Scientist: A lysine juts from a helix at this site, with acidic and hydrophobic binder side chains gathered around it. It belongs to our target, an archaeal metalloregulator of the ArsR/SmtB transcription factor family.

The target sequence is: MVLNLKTPEIEITNGEVTKIFKALASATRWKILKLLTKGNNLDVSRIAEHLKQTEANISAQIKILEKAGLVVCHYEPGEHGVRKVCEPACEKLIIKIL

The starting minibinder is: NRRRRFRRRIIRLGRREGRELAEEIVRGRREDGDDDLLEDEIVLDVADELIRRLLGDVEDEEDVEDFARNFLREYRRVIREDEEEEEAQ

The predicted pose of the binder on its target:
């Protein structure tokens, strides 16, 4: 068995840099990213519980992170219906000025 | 008039939930320095998700639209009110 493991890095080099910085300019969004790197299979409800915030707010913050390419979400069957499960798109962001 | 009372309930629920979201955004900006200006698209997507979680499958698309419209309007009203208070200081 061969595990195909890559260090998930995103290199920020072009017109997307402002979008990424704006997405990271939030204490709440930063907390979401840190929680996702530690947890497995976290959905919006679980994230809201951990951060003691409403699901509406967490959903909005997740959408911002998704649009910036920092979080990837998908739907899975859950104990009580369908759940939106989120995971980080990368572990490292590399910024090259030059 | 059952239909009319239900529609009014949908509108009130949309306003309440939109206000709550806006208040959370304002708190994050004031307490944590968050720079959260939510685009209409995001707010409307959140409204669509929220009505389904609160009421289950809503068969009448007009009710979904009424909820989302009032959700967005109330969200924007609270945000604008906060910005005006900040400018007056």
């Amino acid at each position: 068995m061969v595990l195909n493991l890559k260090t998930p890095e995103i290199e920020i080099t072009n017109g997307e840099v402002t979008k990424i910085f704006k997405a990271l300019a939030s204490a709440t969004r930063w907390k979401i990213l840190k929680l996702l790197t530690k947890g497995n299979n976290l959905d919006v409800s679980r994230i809201a519980e951990h951060l003691k915030q409403t699901e509406a707010n967490i959903s909005a913050q997740i959408k911002i992170l998704e649009k910036a390419g920092l979080v990837v979400c998908h739907y899975e069957p859950g104990e009580h219906g369908v759940r939106k499960v989120c995971e980080p798109a990368c572990e490292k962001l590399i910024i090259k000025i030059l | 008039n059952r239909r009319r009372r239900f529609r009014r309930r949908i509108i009130r629920l949309g306003r309440r939930e939109g206000r709550e979201l806006a208040e959370e955004i304002v708190r994050g900006r004031r307490e944590d320095g968050d720079d959260d200006l939510l685009e209409d698209e995001i707010v409307l997507d959140v409204a669509d998700e929220l009505i389904r979680r609160l009421l289950g499958d809503v068969e009448d698309e007009e009710d979904v639209e009424d909820f989302a419209r009032n959700f967005l309007r109330e969200y924007r009203r609270v945000i604008r009110e906060d910005e005006e208070e900040e400018e007056a200081q």

How do they meet?

Colleague: That lysine is the target's Lys63, and the binder's second helix lies against it. The binder's first helix reaches target Thr54 and Asn57, while the acidic loop between its helices meets the target around Ala25 to Arg29. All structures and changes in binding here are computed, not measured.

Scientist: What does the first step, Glu24Lys in the binder's first helix, do?

Colleague: Predicted binding is weaker. Glu24 hydrogen-bonds to the side chain and backbone of target Thr54, whereas lysine only rests against target Asn57. The position probably needs a hydrogen-bond acceptor, which lysine's side chain lacks.

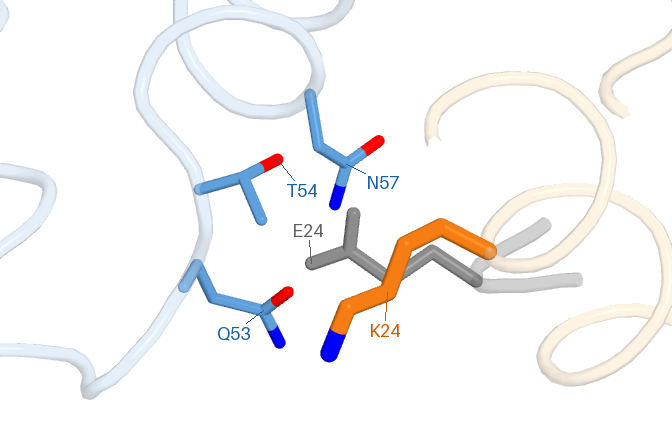
Glu24Lys beside target Gln53, Thr54 and Asn57, with the old side chain gray, the new one orange and target residues blue. In every panel, a dashed line is a polar contact in that particular model; the text counts only contacts that most of the models share.

Scientist: And Arg53Pro, in the second helix?

Colleague: Predicted affinity is about the same. A salt bridge to target Glu55 disappears and proline makes no lasting contact, so that bridge seems dispensable. The starting design remains the incumbent.

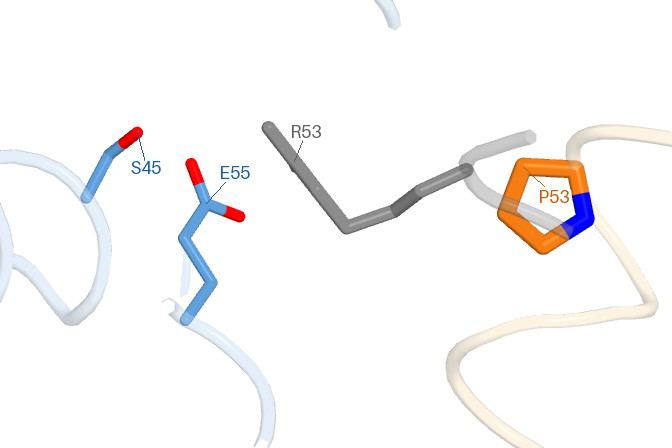
Arg53Pro with target Ser45 and Glu55.

Scientist: What about Asp34Glu in the loop with Ile42Glu in the second helix?

Colleague: The modelled interaction gets much weaker. Binder residue 34 loses its hydrogen bond to the backbone of target Ala27, and residue 42 trades packing on target Ala60 and Lys63 for a salt bridge to Lys67. Binder Glu24 also leaves target Thr54. Either mutation could be responsible.

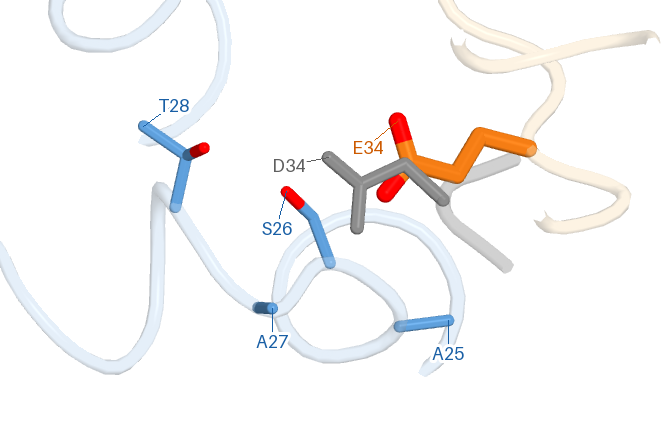
Asp34Glu with target Ala25, Ser26, Ala27 and Thr28.

Scientist: How does the loop mutation Leu38Val fare?

Colleague: Predicted affinity rises, and this becomes the incumbent. Leucine lies against target Ala60 and Ile64, while valine only grazes Gln61 and Ile64. The smaller side chain may let the loop resettle: binder Asp35 gains a backbone hydrogen bond to target Arg29, and binder Leu37 meets target Lys22, although binder Asp36 loses its salt bridge to Arg29.

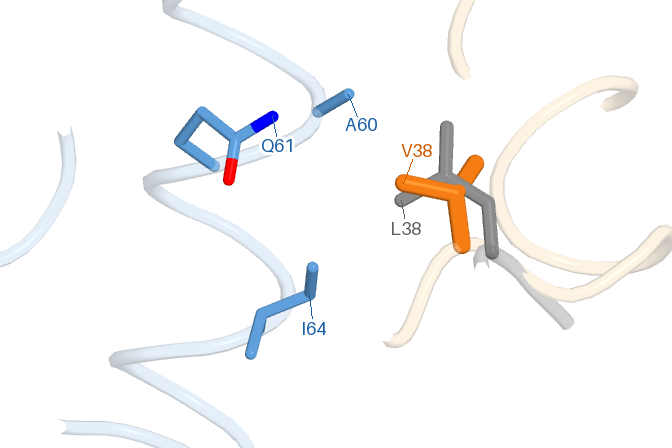
Leu38Val with target Ala60, Gln61 and Ile64.

Scientist: With Val38 in place, what do Asp34Ser and, in the second helix, Glu49Asp do?

Colleague: They are expected to hurt greatly. Serine gives up Asp34's hydrogen bonds to target Ser26 and Ala27. Asp49 keeps the salt bridge to target Lys63 but loses the hydrogen bond to Ser59. This step cannot separate the two effects.

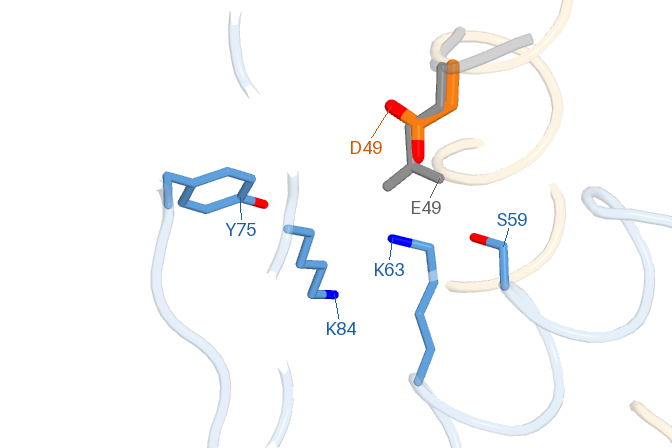
Glu49Asp with target Ser59, Lys63, Tyr75 and Lys84.

Scientist: And Asp34Leu together with Arg53Glu?

Colleague: Predicted binding is far weaker. Leucine cannot make aspartate's hydrogen bonds and merely brushes target Ala25. Glu53 puts a negative charge beside target Glu55, where arginine forms a salt bridge. Both could contribute.

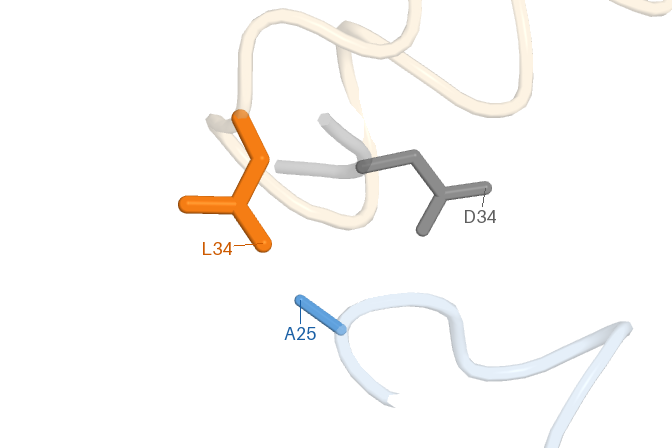
Asp34Leu near target Ala25, with the old binder laid onto the new pose.

Scientist: What happens with Glu49Asp alone?

Colleague: Predicted affinity falls. The bridge to target Lys63 survives, but the shorter side chain apparently cannot also reach Ser59. The drop is smaller than when Asp34Ser accompanies it, suggesting that the serine carries its own cost.

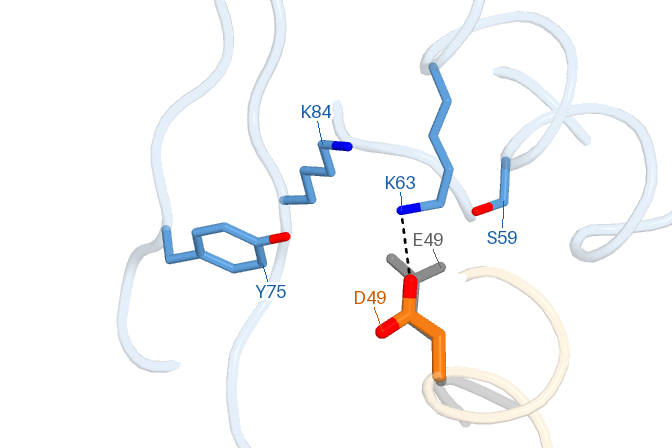
Glu49Asp beside target Ser59, Lys63, Tyr75 and Lys84.

Scientist: How about Ile25Met in the first helix and Glu41Asp in the second?

Colleague: The modelled interaction gets far weaker. Methionine, like isoleucine, only skims the target near Asn57 and Gln61, and Asp41 retains the salt bridge to target Lys67. Binder Leu37 loses its packing and Asp35 its bond to target Arg29, but the mutated residues' own contacts explain little.

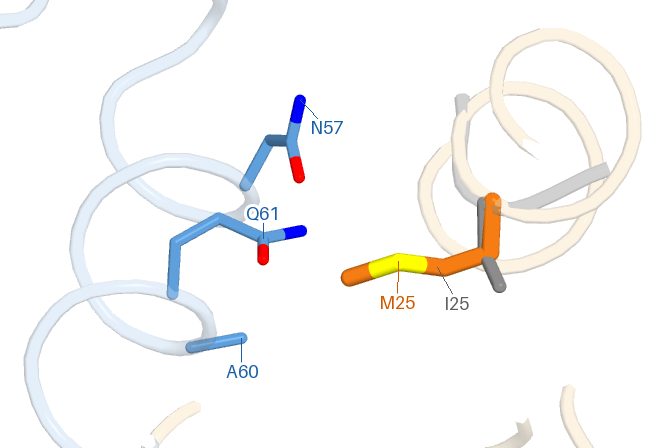
Ile25Met with target Asn57, Ala60 and Gln61.

Scientist: What if Glu24Asp accompanies Glu49Asp?

Colleague: That pair is expected to hurt. Asp24 still hydrogen-bonds to the side chain of target Thr54 but loses its backbone. Asp49 now hardly reaches target Ser59 or Lys63, so both shortened acids give up polar contacts.

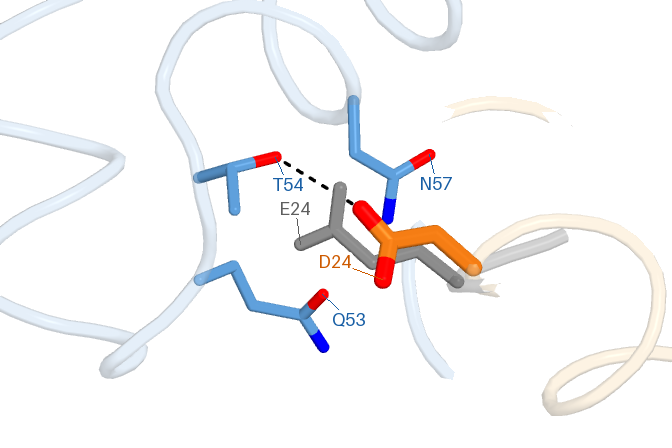
Glu24Asp with target Gln53, Thr54 and Asn57.

Scientist: And Asp34Glu by itself?

Colleague: Predicted affinity falls sharply, even though glutamate keeps the hydrogen bonds to target Ser26 and Ala27. Binder Asp35 loses its backbone bonds to target Ala25 and Arg29, and binder Leu37 leaves target Lys22. Accommodating the extra methylene may displace the loop.

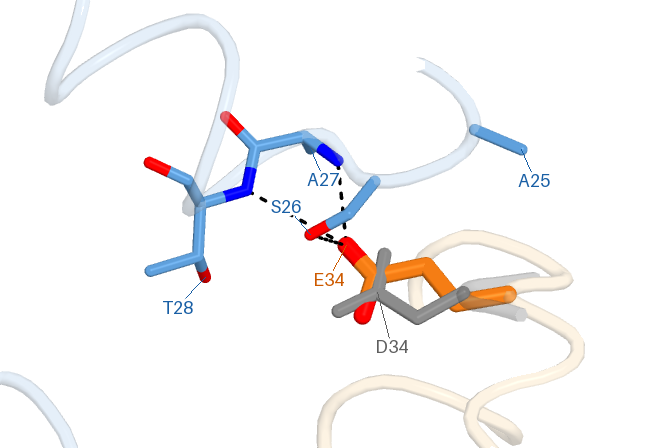
Asp34Glu beside target Ala25, Ser26, Ala27 and Thr28.

Scientist: What does Glu24Asp do alone?

Colleague: Predicted binding is essentially unchanged. Aspartate loses the backbone bond to target Thr54 but, unlike lysine, still bonds to its side chain, which seems sufficient. Binder Asp35 loses its backbone bonds here too, so their loss alone probably does not explain the previous step.

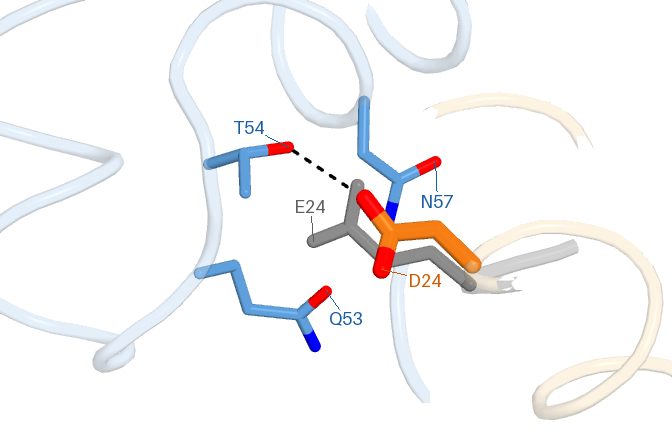
Glu24Asp beside target Gln53, Thr54 and Asn57.

Scientist: What about Gly28Leu in the first helix with Asp36Asn in the loop?

Colleague: The modelled interaction gets stronger, and both join Val38 in the incumbent. Leu28 packs against target Gln53, where glycine has no steady contact. Asp36 only grazes target Arg29, whereas Asn36, whose amide can both donate and accept, hydrogen-bonds to target Thr28 and Gln61. Binder Asp34 also gains bonds to Thr28, though a few nearby contacts go. Neither mutation can take the credit alone.

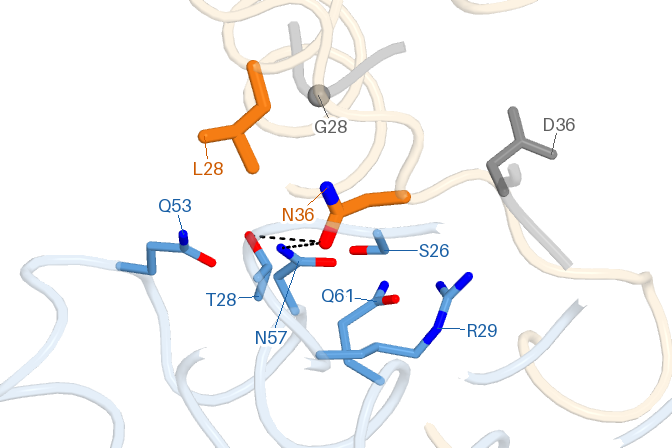
Asp36Asn and Gly28Leu with target Ser26, Thr28, Arg29, Gln53, Asn57 and Gln61.

Scientist: On that incumbent, how does Asp35Thr fare?

Colleague: Predicted binding is much weaker. Asp35 only lightly touches target Ala25, Ser26 and Arg29, and threonine makes no steady contact. Its neighbour Asp34, however, loses its bonds to the backbone of target Ala27 and Thr28. The branched threonine may change the loop's shape.

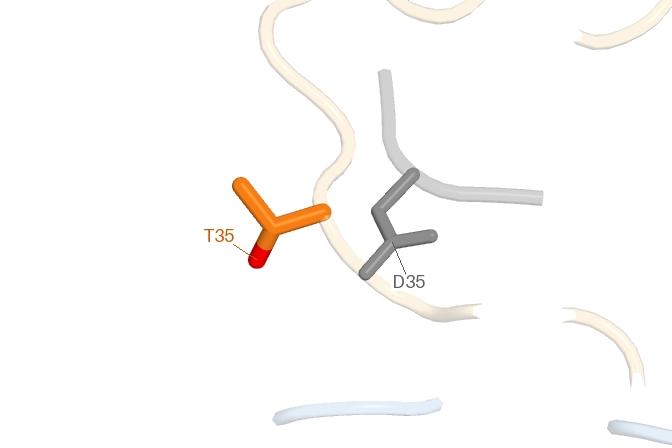
Asp35Thr, with the old binder laid onto the new pose.

Scientist: And Val46Leu, in the second helix?

Colleague: The modelled interaction holds about level, so valine stays. Packing shifts from target Ala56 and Ala60 to Ser59, Ala60 and Lys63. Binder Leu50 picks up target Ala56, while binder Ile42 loses some packing, so gains and losses may cancel.

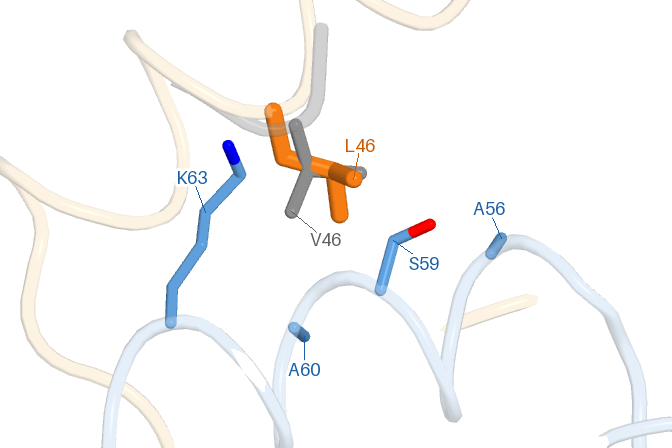
Val46Leu with target Ala56, Ser59, Ala60 and Lys63.

Scientist: What does Asp34Gln do?

Colleague: It is expected to hurt badly. Glutamine makes the same contacts with target Ser26, Ala27 and Thr28, and the only loss is binder Asn36's bond to Thr28. The contacts hardly explain so large a drop. Added length, as with glutamate, and lost charge are possible causes.

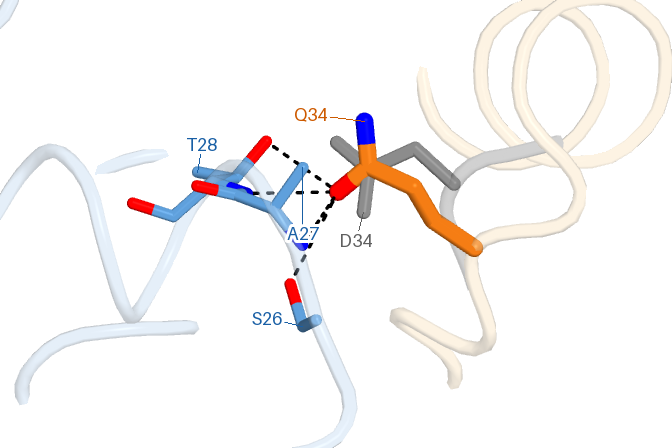
Asp34Gln with target Ser26, Ala27 and Thr28.

Scientist: How about Leu37Phe in the loop?

Colleague: Predicted affinity scarcely moves, and the incumbent stands. Either side chain just brushes target Ile64, so the ring seems to add little, although binder Asn36 gains a hydrogen bond to target Ser26.

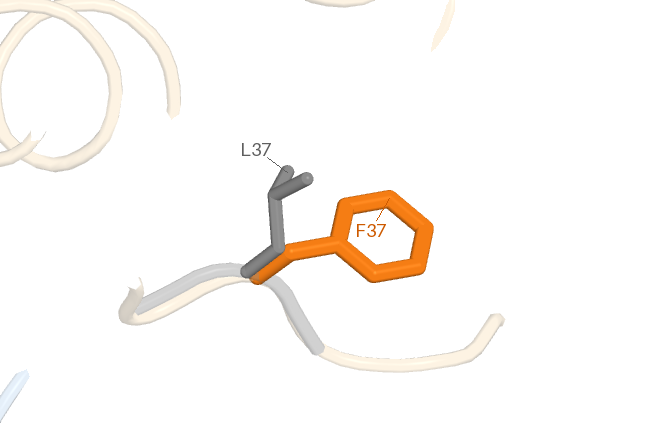
Leu37Phe in close-up.

Scientist: And Ile25Arg with Asp45His, one in each helix?

Colleague: Predicted affinity falls steeply. Residue 25 remains in only slight contact near target Asn57, and histidine lies against target Lys63 as aspartate does. Binder Asp34 again loses its bonds to the target's backbone. A more positive binder may suit this lysine-bearing surface poorly, but the step isolates neither mutation.

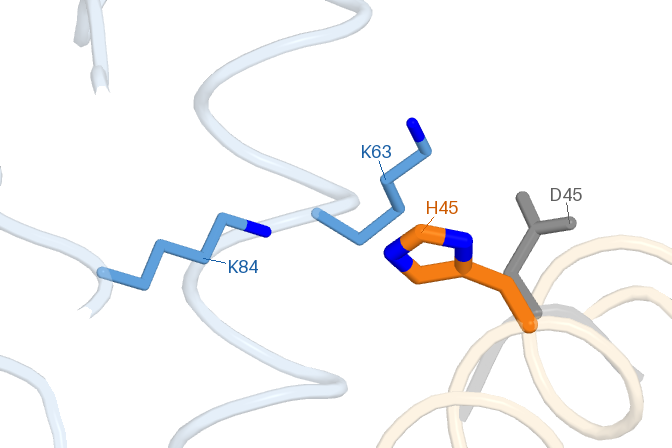
Asp45His with target Lys63 and Lys84.

Scientist: Which design is best overall?

Colleague: The one carrying Gly28Leu, Asp36Asn and Leu38Val. Its predicted binding is far stronger than the starting design's, and its interface is modelled with confidence.

Its sequence is: NRRRRFRRRIIRLGRREGRELAEEIVRLRREDGDDNLVEDEIVLDVADELIRRLLGDVEDEEDVEDFARNFLREYRRVIREDEEEEEAQ

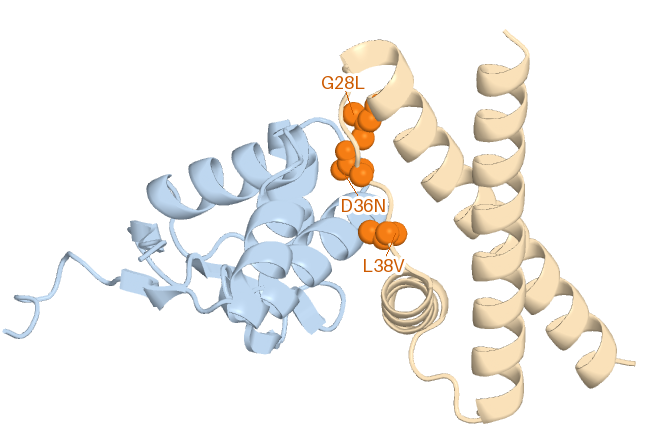
The final complex, with the target pale blue, the binder pale orange and side chains that differ from the start as orange spheres.

Scientist: So what does this target want from a binder?

Colleague: Above all, the predictions favor aspartate at binder position 34, bonding to target Ser26, Ala27 and Thr28. A target helix begins there, and its exposed backbone amides should suit a short acid. In the same loop they favor keeping Asp35 and placing a compact Val38 against target Ala60 and Ile64. Binder Asn36 and Leu28 are favored as a pair, the first bonding to target Thr28 and Gln61, the second covering Gln53.

Along the binder's helices, the favored design has an acid at 24 for target Thr54, hydrophobic residues at 42 and 46 over target Ala60, and Glu41 facing target Lys67. Position 49 appears to need glutamate's length, reaching target Ser59, Lys63, Tyr75 and Lys84. Binder positions 37, 46 and 53 each tolerate a substitution. The predictions argue against replacing Asp34, even with close relatives, and against threonine at 35, lysine at 24 or aspartate at 49.